The target is a phosphoribosyl transferase domain-containing protein.

Target sequence: MGRAIGSLDWTPEYIVPVPMKPSQARNRFEQLLQFGANHFDEDIEVALDGLGCIKEIENYKQKNPLERAEAIKGAFTSDFTWNGAKILLIDDVHTTGGTTNECVRVLTANGAGEVRVMTLAKDQRVFARKTCPACSRSMKIRVNHTTNVKFWGCSGYPTYCQNTEDSGT

Starting binder sequence: SNREMVAIKDLSARQARRIARIVVYLLGGRAFIIRDYNRKRYTVLLYRDDYEKIYDDIRRVLQ

The two are predicted to dock like this:
């Protein structure tokens, strides 16, 4: 408990964003990058081109999880040699793990020593389209009828899935 | 800005998401989630004034 609360005891040498298409929100990346750069006391290099997207993925949001995993495979590259560096990877939305996993694989293959991934937890209205980690169905905001606490519940509840991501276990 | 951040470390994914939801949903605040990719452990960063408002809720998540 005491050791679990305090300052972060880890400082990256590089901050690297997940590559974004030109049509995606630039301001979300700027918020995350500015926070990352301001939070750490060390001289940190922001490597905006530390990862590149080399594969056009059309209709990505319309694909199922298996189609997405196949589409994202090999989609990223890095021209950097990281020499065992500690890298903070910035992902601007809490979406599927496939994109993040592939970016980490590329960074590690290019010599990264430690990779940690930072995301911004946002207003849940913005994250209404959240995927259930247990069954891949969508998740939605539900309300505990007794406590008035809102939580993420699987859309397959109760018949097909009972996973939650707040006060439930 | 110059606001102090607090890190809640060594969390499971479920604990991290629960804390982050409390900050965002109940307080309308900002929280950042950091995943240690070599381990299945998570850290939530939040502003100290938010942390102080939900201290009891955080304790319940960490039980």
């Amino acid at each position: 408990m005491g050791r679990a609360i305090g300052s972060l005891d880890w400082t990256p040498e590089y901050i690297v964003p997940v590559p974004m298409k030109p049509s995606q929100a630039r301001n979300r990346f700027e918020q995350l990058l500015q926070f990352g750069a301001n939070h750490f006391d060390e001289d940190i290099e922001v490597a905006l081109d530390g990862l590149g997207c080399i594969k056009e993925i059309e209709n990505y949001k319309q694909k199922n999880p298996l189609e997405r995993a196949e589409a994202i495979k090999g989609a990223f590259t890095s021209d950097f040699t990281w020499n065992g560096a500690k890298i903070l990877l910035i992902d601007d939305v809490h979406t599927t793990g496939g994109t993040t996993n592939e970016c980490v694989r590329v960074l590690t293959a290019n010599g990264a020593g430690e990779v940690r991934v930072m995301t911004l937890a946002k207003d849940q209205r913005v994250f209404a389209r959240k995927t259930c980690p247990a069954c891949s169905r969508s998740m939605k905001i539900r309300v505990n009828h007794t406590t008035n606490v809102k939580f993420w519940g699987c859309s397959g509840y109760p018949t097909y899935c009972q996973n939650t991501e707040d006060s439930g276990t | 800005s110059n606001r102090e951040m607090v890190a809640i470390k060594d969390l499971s994914a479920r604990q991290a998401r629960r804390i982050a939801r409390i900050v965002v949903y109940l307080l309308g605040g900002r929280a950042f989630i950091i995943r240690d990719y070599n381990r299945k452990r998570y850290t939530v960063l939040l502003y100290r004034d938010d942390y102080e408002k939900i201290y009891d809720d955080i304790r319940r998540v960490l039980q």

All structures and binding outcomes described here are computed predictions, and none comes from an experiment.

## Trial 1: Y25L

Y25L ranks level with the starting design, which remains the template, the best design so far and the basis for the next trial. Y25, in the binder's first helix, rests against target Q124, while the smaller leucine only grazes target D123. The tyrosine's contact appears to contribute little.

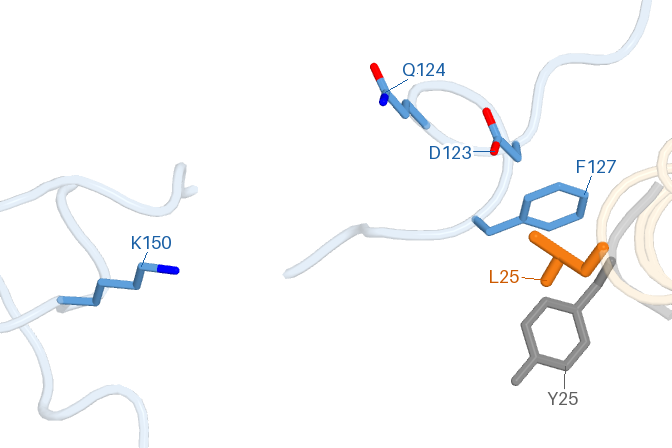
Y25L near target D123 and Q124, with the old side chain in gray, the new one in orange and target residues in blue. Here and below, any dashes link polar atoms that lie close in one sampled model; some don't hold up in repeat predictions, and the text doesn't count them.

## Trial 2: R21F

R21F leaves the ranking essentially unchanged and is not kept. R21, also in the first helix, has no stable partner on the target, whereas phenylalanine reaches a hydrophobic group of target side chains: F127, I141 and W152. Binder A20, Y25 and L26 gain contacts too, but V24 and Y37 lose some, which may offset the added nonpolar contact.

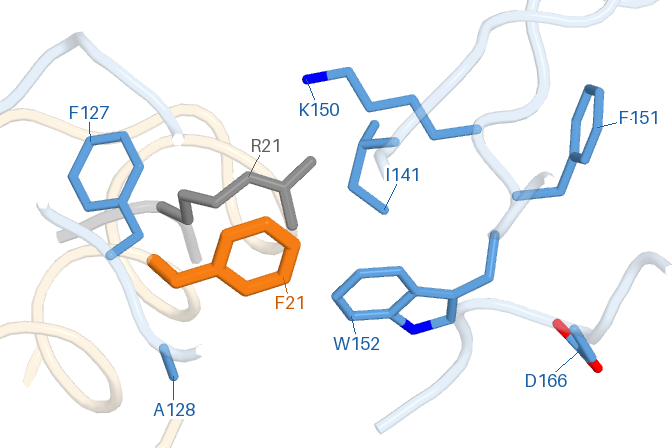
R21F with target F127, I141 and W152.

## Trial 3: L45Y

L45Y ranks lower than the template, so leucine stays. L45, on the binder's third strand, lies against target F35. Tyrosine keeps that contact and adds target L8, but binder A7 loses target S7, and binder R39 comes close to the similarly positive target R116. A larger side chain with a polar tip may fit this nonpolar patch less comfortably.

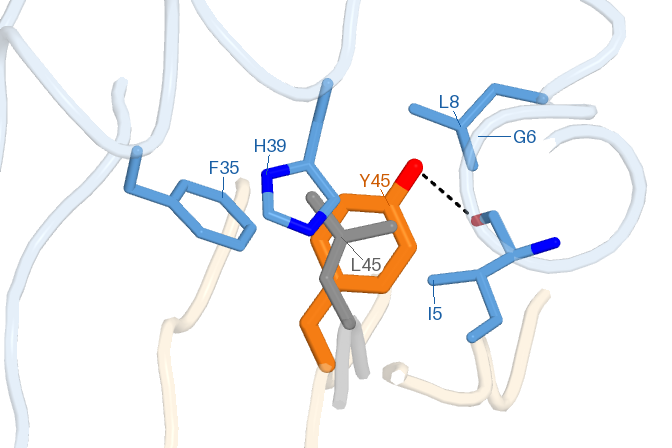
L45Y with target L8, F35 and H39.

## Trial 4: R17E+Y25R+R35I

R17E+Y25R+R35I ranks higher and becomes the template. In the first helix, E17 brushes target R125 where R17 had no lasting contact, and R25 trades the tyrosine's contact with target Q124 for a salt bridge to target D123. On the second strand, I35 preserves the backbone hydrogen bond that R35 made with target V117.

Both helix mutations put opposite charges near each other, and branched isoleucine generally favors strands. Either effect could help, but the pose also shifts, and this trial alone cannot assign the credit.

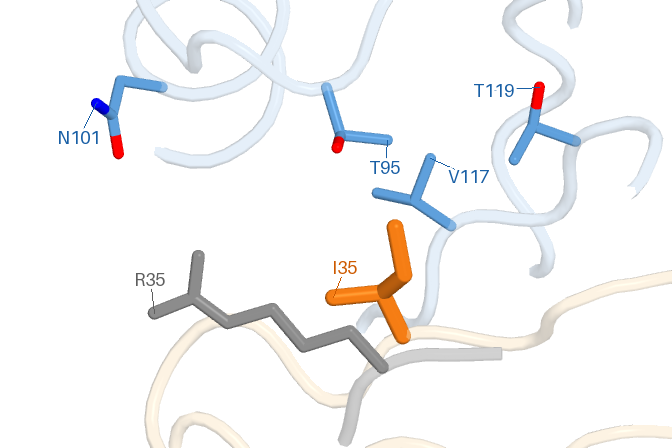
R35I with target N101, V117 and T119.

## Trial 5: F32T+I34V+L45W

F32T+I34V+L45W ranks far lower and is discarded. In the template, the second strand sets F32 against target L32, F35 and L120, and I34 against target L8, R116 and M118, while binder L45 meets target L8. The variant cannot be placed reliably, so its contacts are unknown. Shrinking two hydrophobic side chains while enlarging a neighbor plausibly spoils the fit, though no single mutation can be blamed.

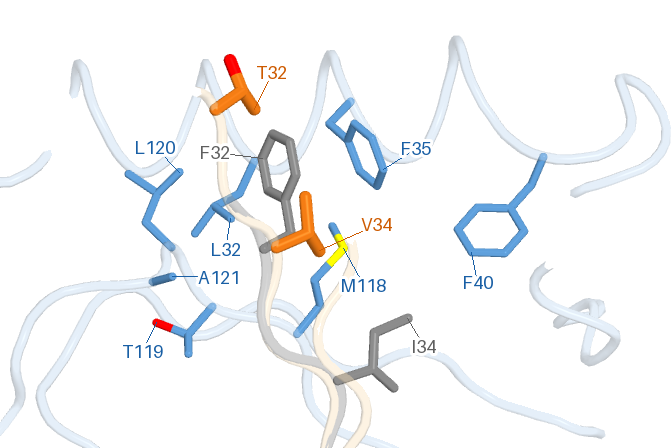
F32T+I34V, with the variant superimposed on the template's pose, beside target L32, F35, M118 and L120.

## Trial 6: R25Y

Restoring the original tyrosine with R25Y makes no real difference to the ranking, and the template keeps R25. The salt bridge to target D123 gives way to a glancing contact with target Q124, and the pose shifts. That bridge therefore seems dispensable, which points to R17E, R35I or both as the source of the gain in trial 4.

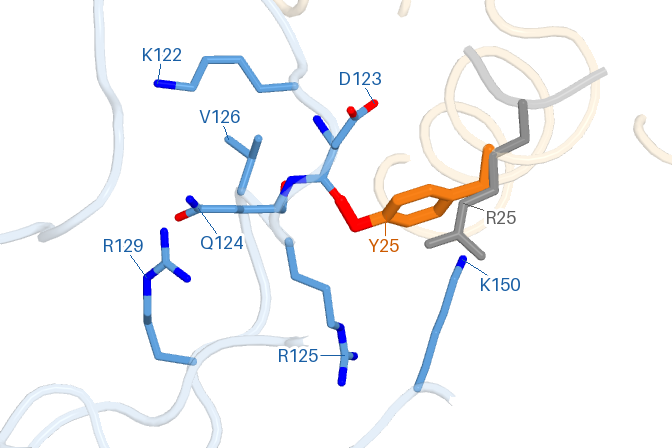
R25Y with target D123 and Q124.

## Trial 7: K40G

With K40G the design ranks higher, and the mutation joins the template. K40, on the third strand, makes no consistent contact, and glycine only skims target W152. Elsewhere, binder A7, V24 and Y37 pick up target S7, D123 and K130, respectively.

The glycine's own contact does not explain the gain. It may permit a backbone shape that seats the adjacent loop better, or removing a positive charge may help near the target's basic residues.

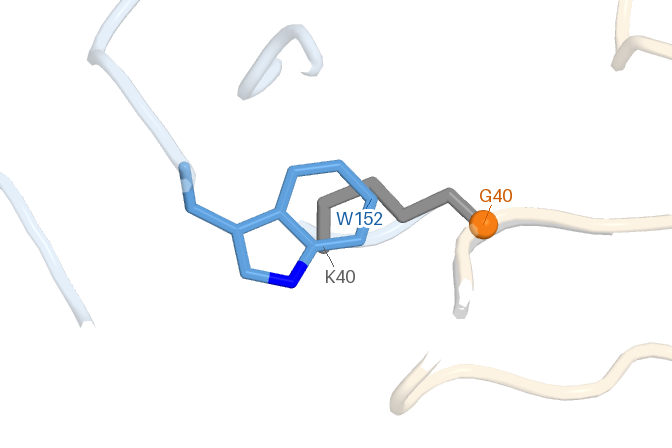
K40G near target W152, with the previous binder superimposed on the new pose.

## Trial 8: Y42W

Y42W ranks on a par with the template and is not adopted. Y42, on the third strand, hydrogen bonds to the backbone of target A128. Tryptophan instead leans on target F127, while the binder's loop loses the contact from Y37 to target K130 and the hydrogen bond from N38 to target W152. The aromatic contact may roughly repay these losses.

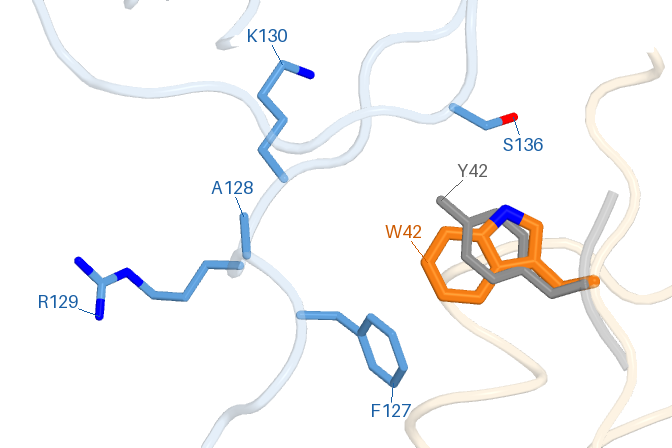
Y42W with target F127, A128 and K130.

## Trial 9: T43V

T43V ranks neither higher nor lower, so threonine stays. On the third strand, T43 is only just in reach of target L8, and valine makes fuller contact with it. Replacing a hydroxyl with a methyl suits a leucine neighbor, but the change is apparently too small to matter.

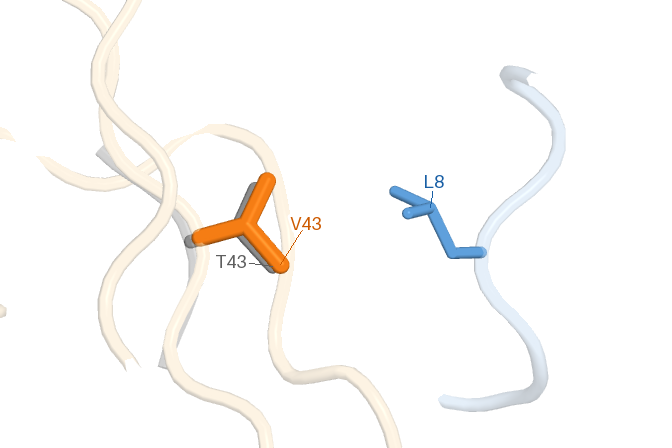
T43V beside target L8.

## Trial 10: Y55F

The ranking holds steady with Y55F, and the template is unchanged. Position 55 lies in the binder's second helix, where neither ring maintains contact with the target. The hydroxyl thus has no evident role at the interface.

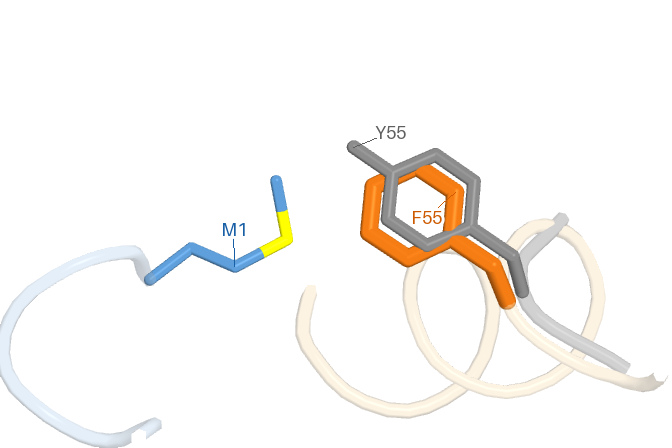
Y55F with target M1.

## Trial 11: I33L

I33L roughly ties with the template and is set aside. Both versions of this second-strand residue form a backbone hydrogen bond with target T119 and nestle against target T119, A121 and F127. Some surrounding contacts rearrange, but the similar hydrophobic side chains seem to do the same job.

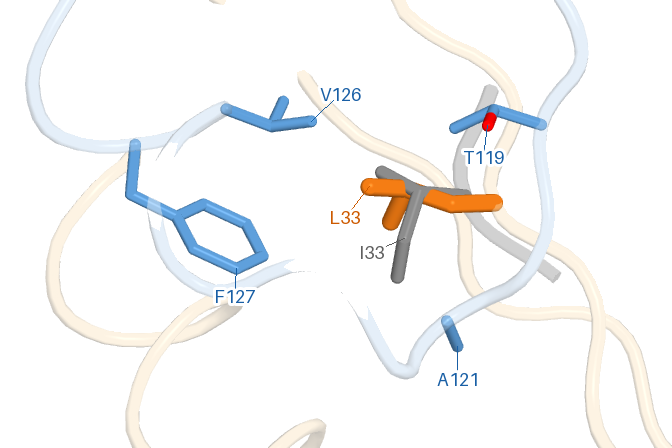
I33L with target T119, A121 and F127.

## Trial 12: K9V

K9V produces no clear change in rank, so lysine is retained. K9, on the first strand, pairs its backbone with target A4, hydrogen bonds to the backbone of target S7 and forms a salt bridge with target D9. Valine pairs with target R3 instead and touches target R3 and I5, while binder A7 switches its backbone partner from target G6 to I5. The pairing appears to slip by one residue, an arrangement that may compensate for the lost polar contacts.

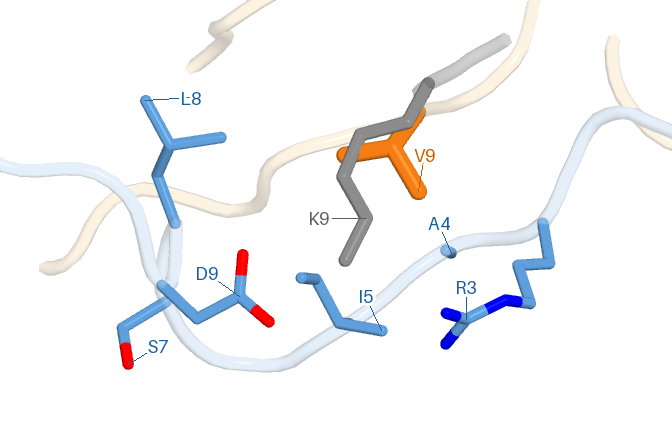
K9V with target R3, A4, I5, S7 and D9.

## Trial 13: A31F

A31F ranks far lower and is dropped. A31, in the loop before the second strand, forms a backbone hydrogen bond with target A121. Phenylalanine keeps the bond and adds side-chain contact with the same residue, while binder Y37 and N38 lose target K130 and W152.

Those losses were tolerated in trial 8, so the contacts do not explain the fall. One possibility is that a bulky ring strains the loop where the two backbones meet.

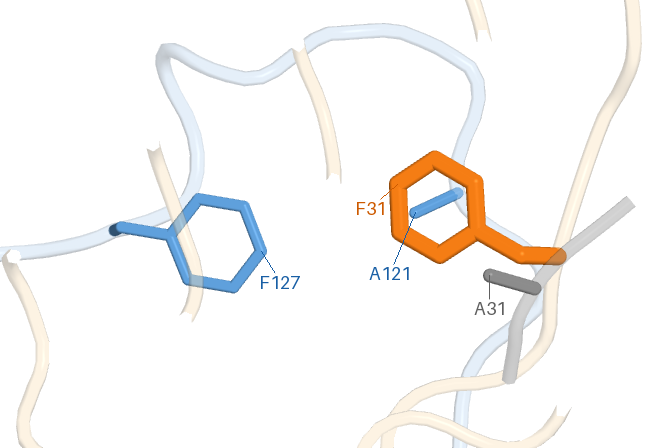
A31F with target A121 and F127.

## Trial 14: F32H+I35M+T43M

F32H+I35M+T43M ranks much lower than the template, and none of its mutations is kept. Histidine at binder position 32 touches target M118 and L120 but gives up the phenylalanine's contacts with target L32 and F35. Binder M35 retains the backbone bond to target V117 and adds side-chain contact, and M43 meets target L8 more fully than threonine did. Meanwhile, binder M5 loses target F35, and A7 loses target S7 and L8.

A polar ring in a hydrophobic patch is a plausible cause, and trial 5 also replaced F32, but neither trial isolates that position.

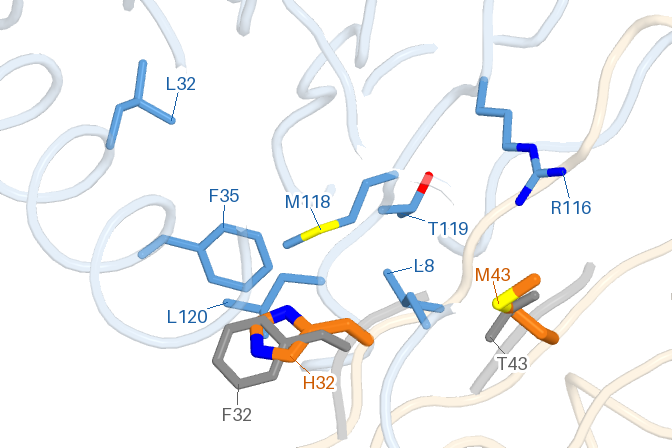
F32H+T43M with target L8, L32, F35, M118 and L120.

## Trial 15: A7L+D36A+Y42L

The combination A7L+D36A+Y42L ranks far lower, leaving the template as it is. In the template, A7 pairs its backbone with target G6 and sits against target S7 and L8. Binder D36 forms a salt bridge with target R116, despite lying near the negative target E114, and Y42 hydrogen bonds to target A128.

The variant has no dependable modelled position for comparison. Crowding at position 7, loss of the polar contacts, or both could be responsible.

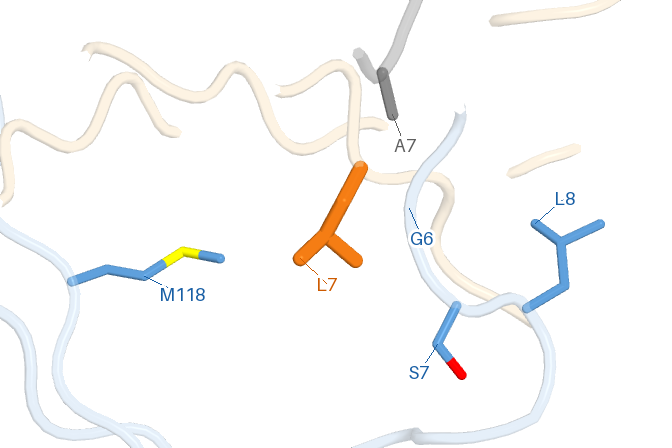
A7L with target G6, S7, L8 and M118.

## Trial 16: I8V+E17Y+R25Y

I8V+E17Y+R25Y ranks alongside the template and is not carried forward. On the first strand, V8 settles against target I5, which I8 only brushed. In the helix, the template's E17 and R25 form salt bridges with target R129 and D123, respectively. Both bridges vanish, leaving Y17 just touching target F127 and Y25 lying against target Q124 and F127. Either these charge pairs add little, or the new contacts make up for them.

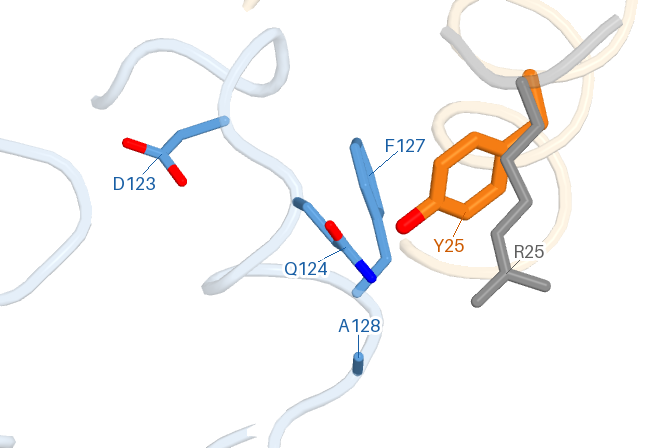
R25Y with target D123, Q124 and F127.

## Trial 17: I35Y

I35Y ranks higher and is taken into the template. Like isoleucine, the tyrosine holds the second strand's backbone bond to target V117. It also extends to target A128 and R129 and hydrogen bonds to the backbone of target K130. In the following loop, binder Y37 gains a backbone bond with target V115, and N38 exchanges its bond to target W152 for bonds to the backbone of target G113 and V115.

Tyrosine probably suits this site because its long ring and terminal hydroxyl engage a target loop without disturbing the strand pairing.

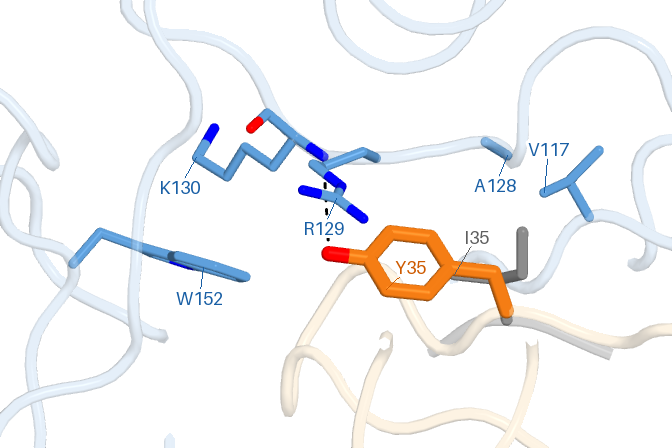
I35Y with target V117, A128, R129 and K130.

## The resulting design

The best design overall carries R17E+Y25R+R35Y+K40G and ranks far higher than the starting binder, with a confidently predicted interface.

Final binder sequence: SNREMVAIKDLSARQAERIARIVVRLLGGRAFIIYDYNRGRYTVLLYRDDYEKIYDDIRRVLQ

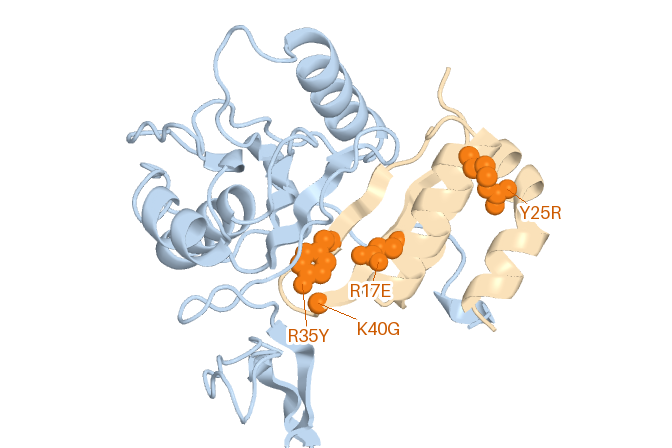
The final complex, with the target in pale blue, the binder in pale orange and side chains that differ from the start as orange spheres.

The predictions favor a binder that pairs its backbone with two stretches of this target. Binder A7 and K9 bond to target G6 and A4, while binder A31, I33, Y35 and Y37 bond to target A121, T119, V117 and V115. Beside this pairing, hydrophobic side chains at binder positions 5, 32, 34 and 45 cover the patch around target L32, F35, M118 and L120, and acidic D36 meets target R116. Tyrosine is favored at binder position 35 and glycine at 40, while 33 accepts isoleucine or leucine. The salt bridges from binder positions 9, 17 and 25 appear replaceable, and the single mutations at 21, 42, 43 and 55 make little difference.

The predictions disfavor phenylalanine at binder position 31 and tyrosine at 45, suggesting that the first should stay small and the second aliphatic. On the less certain evidence of combined mutations, they also argue against making F32 smaller or more polar, enlarging A7 or removing the charge of D36.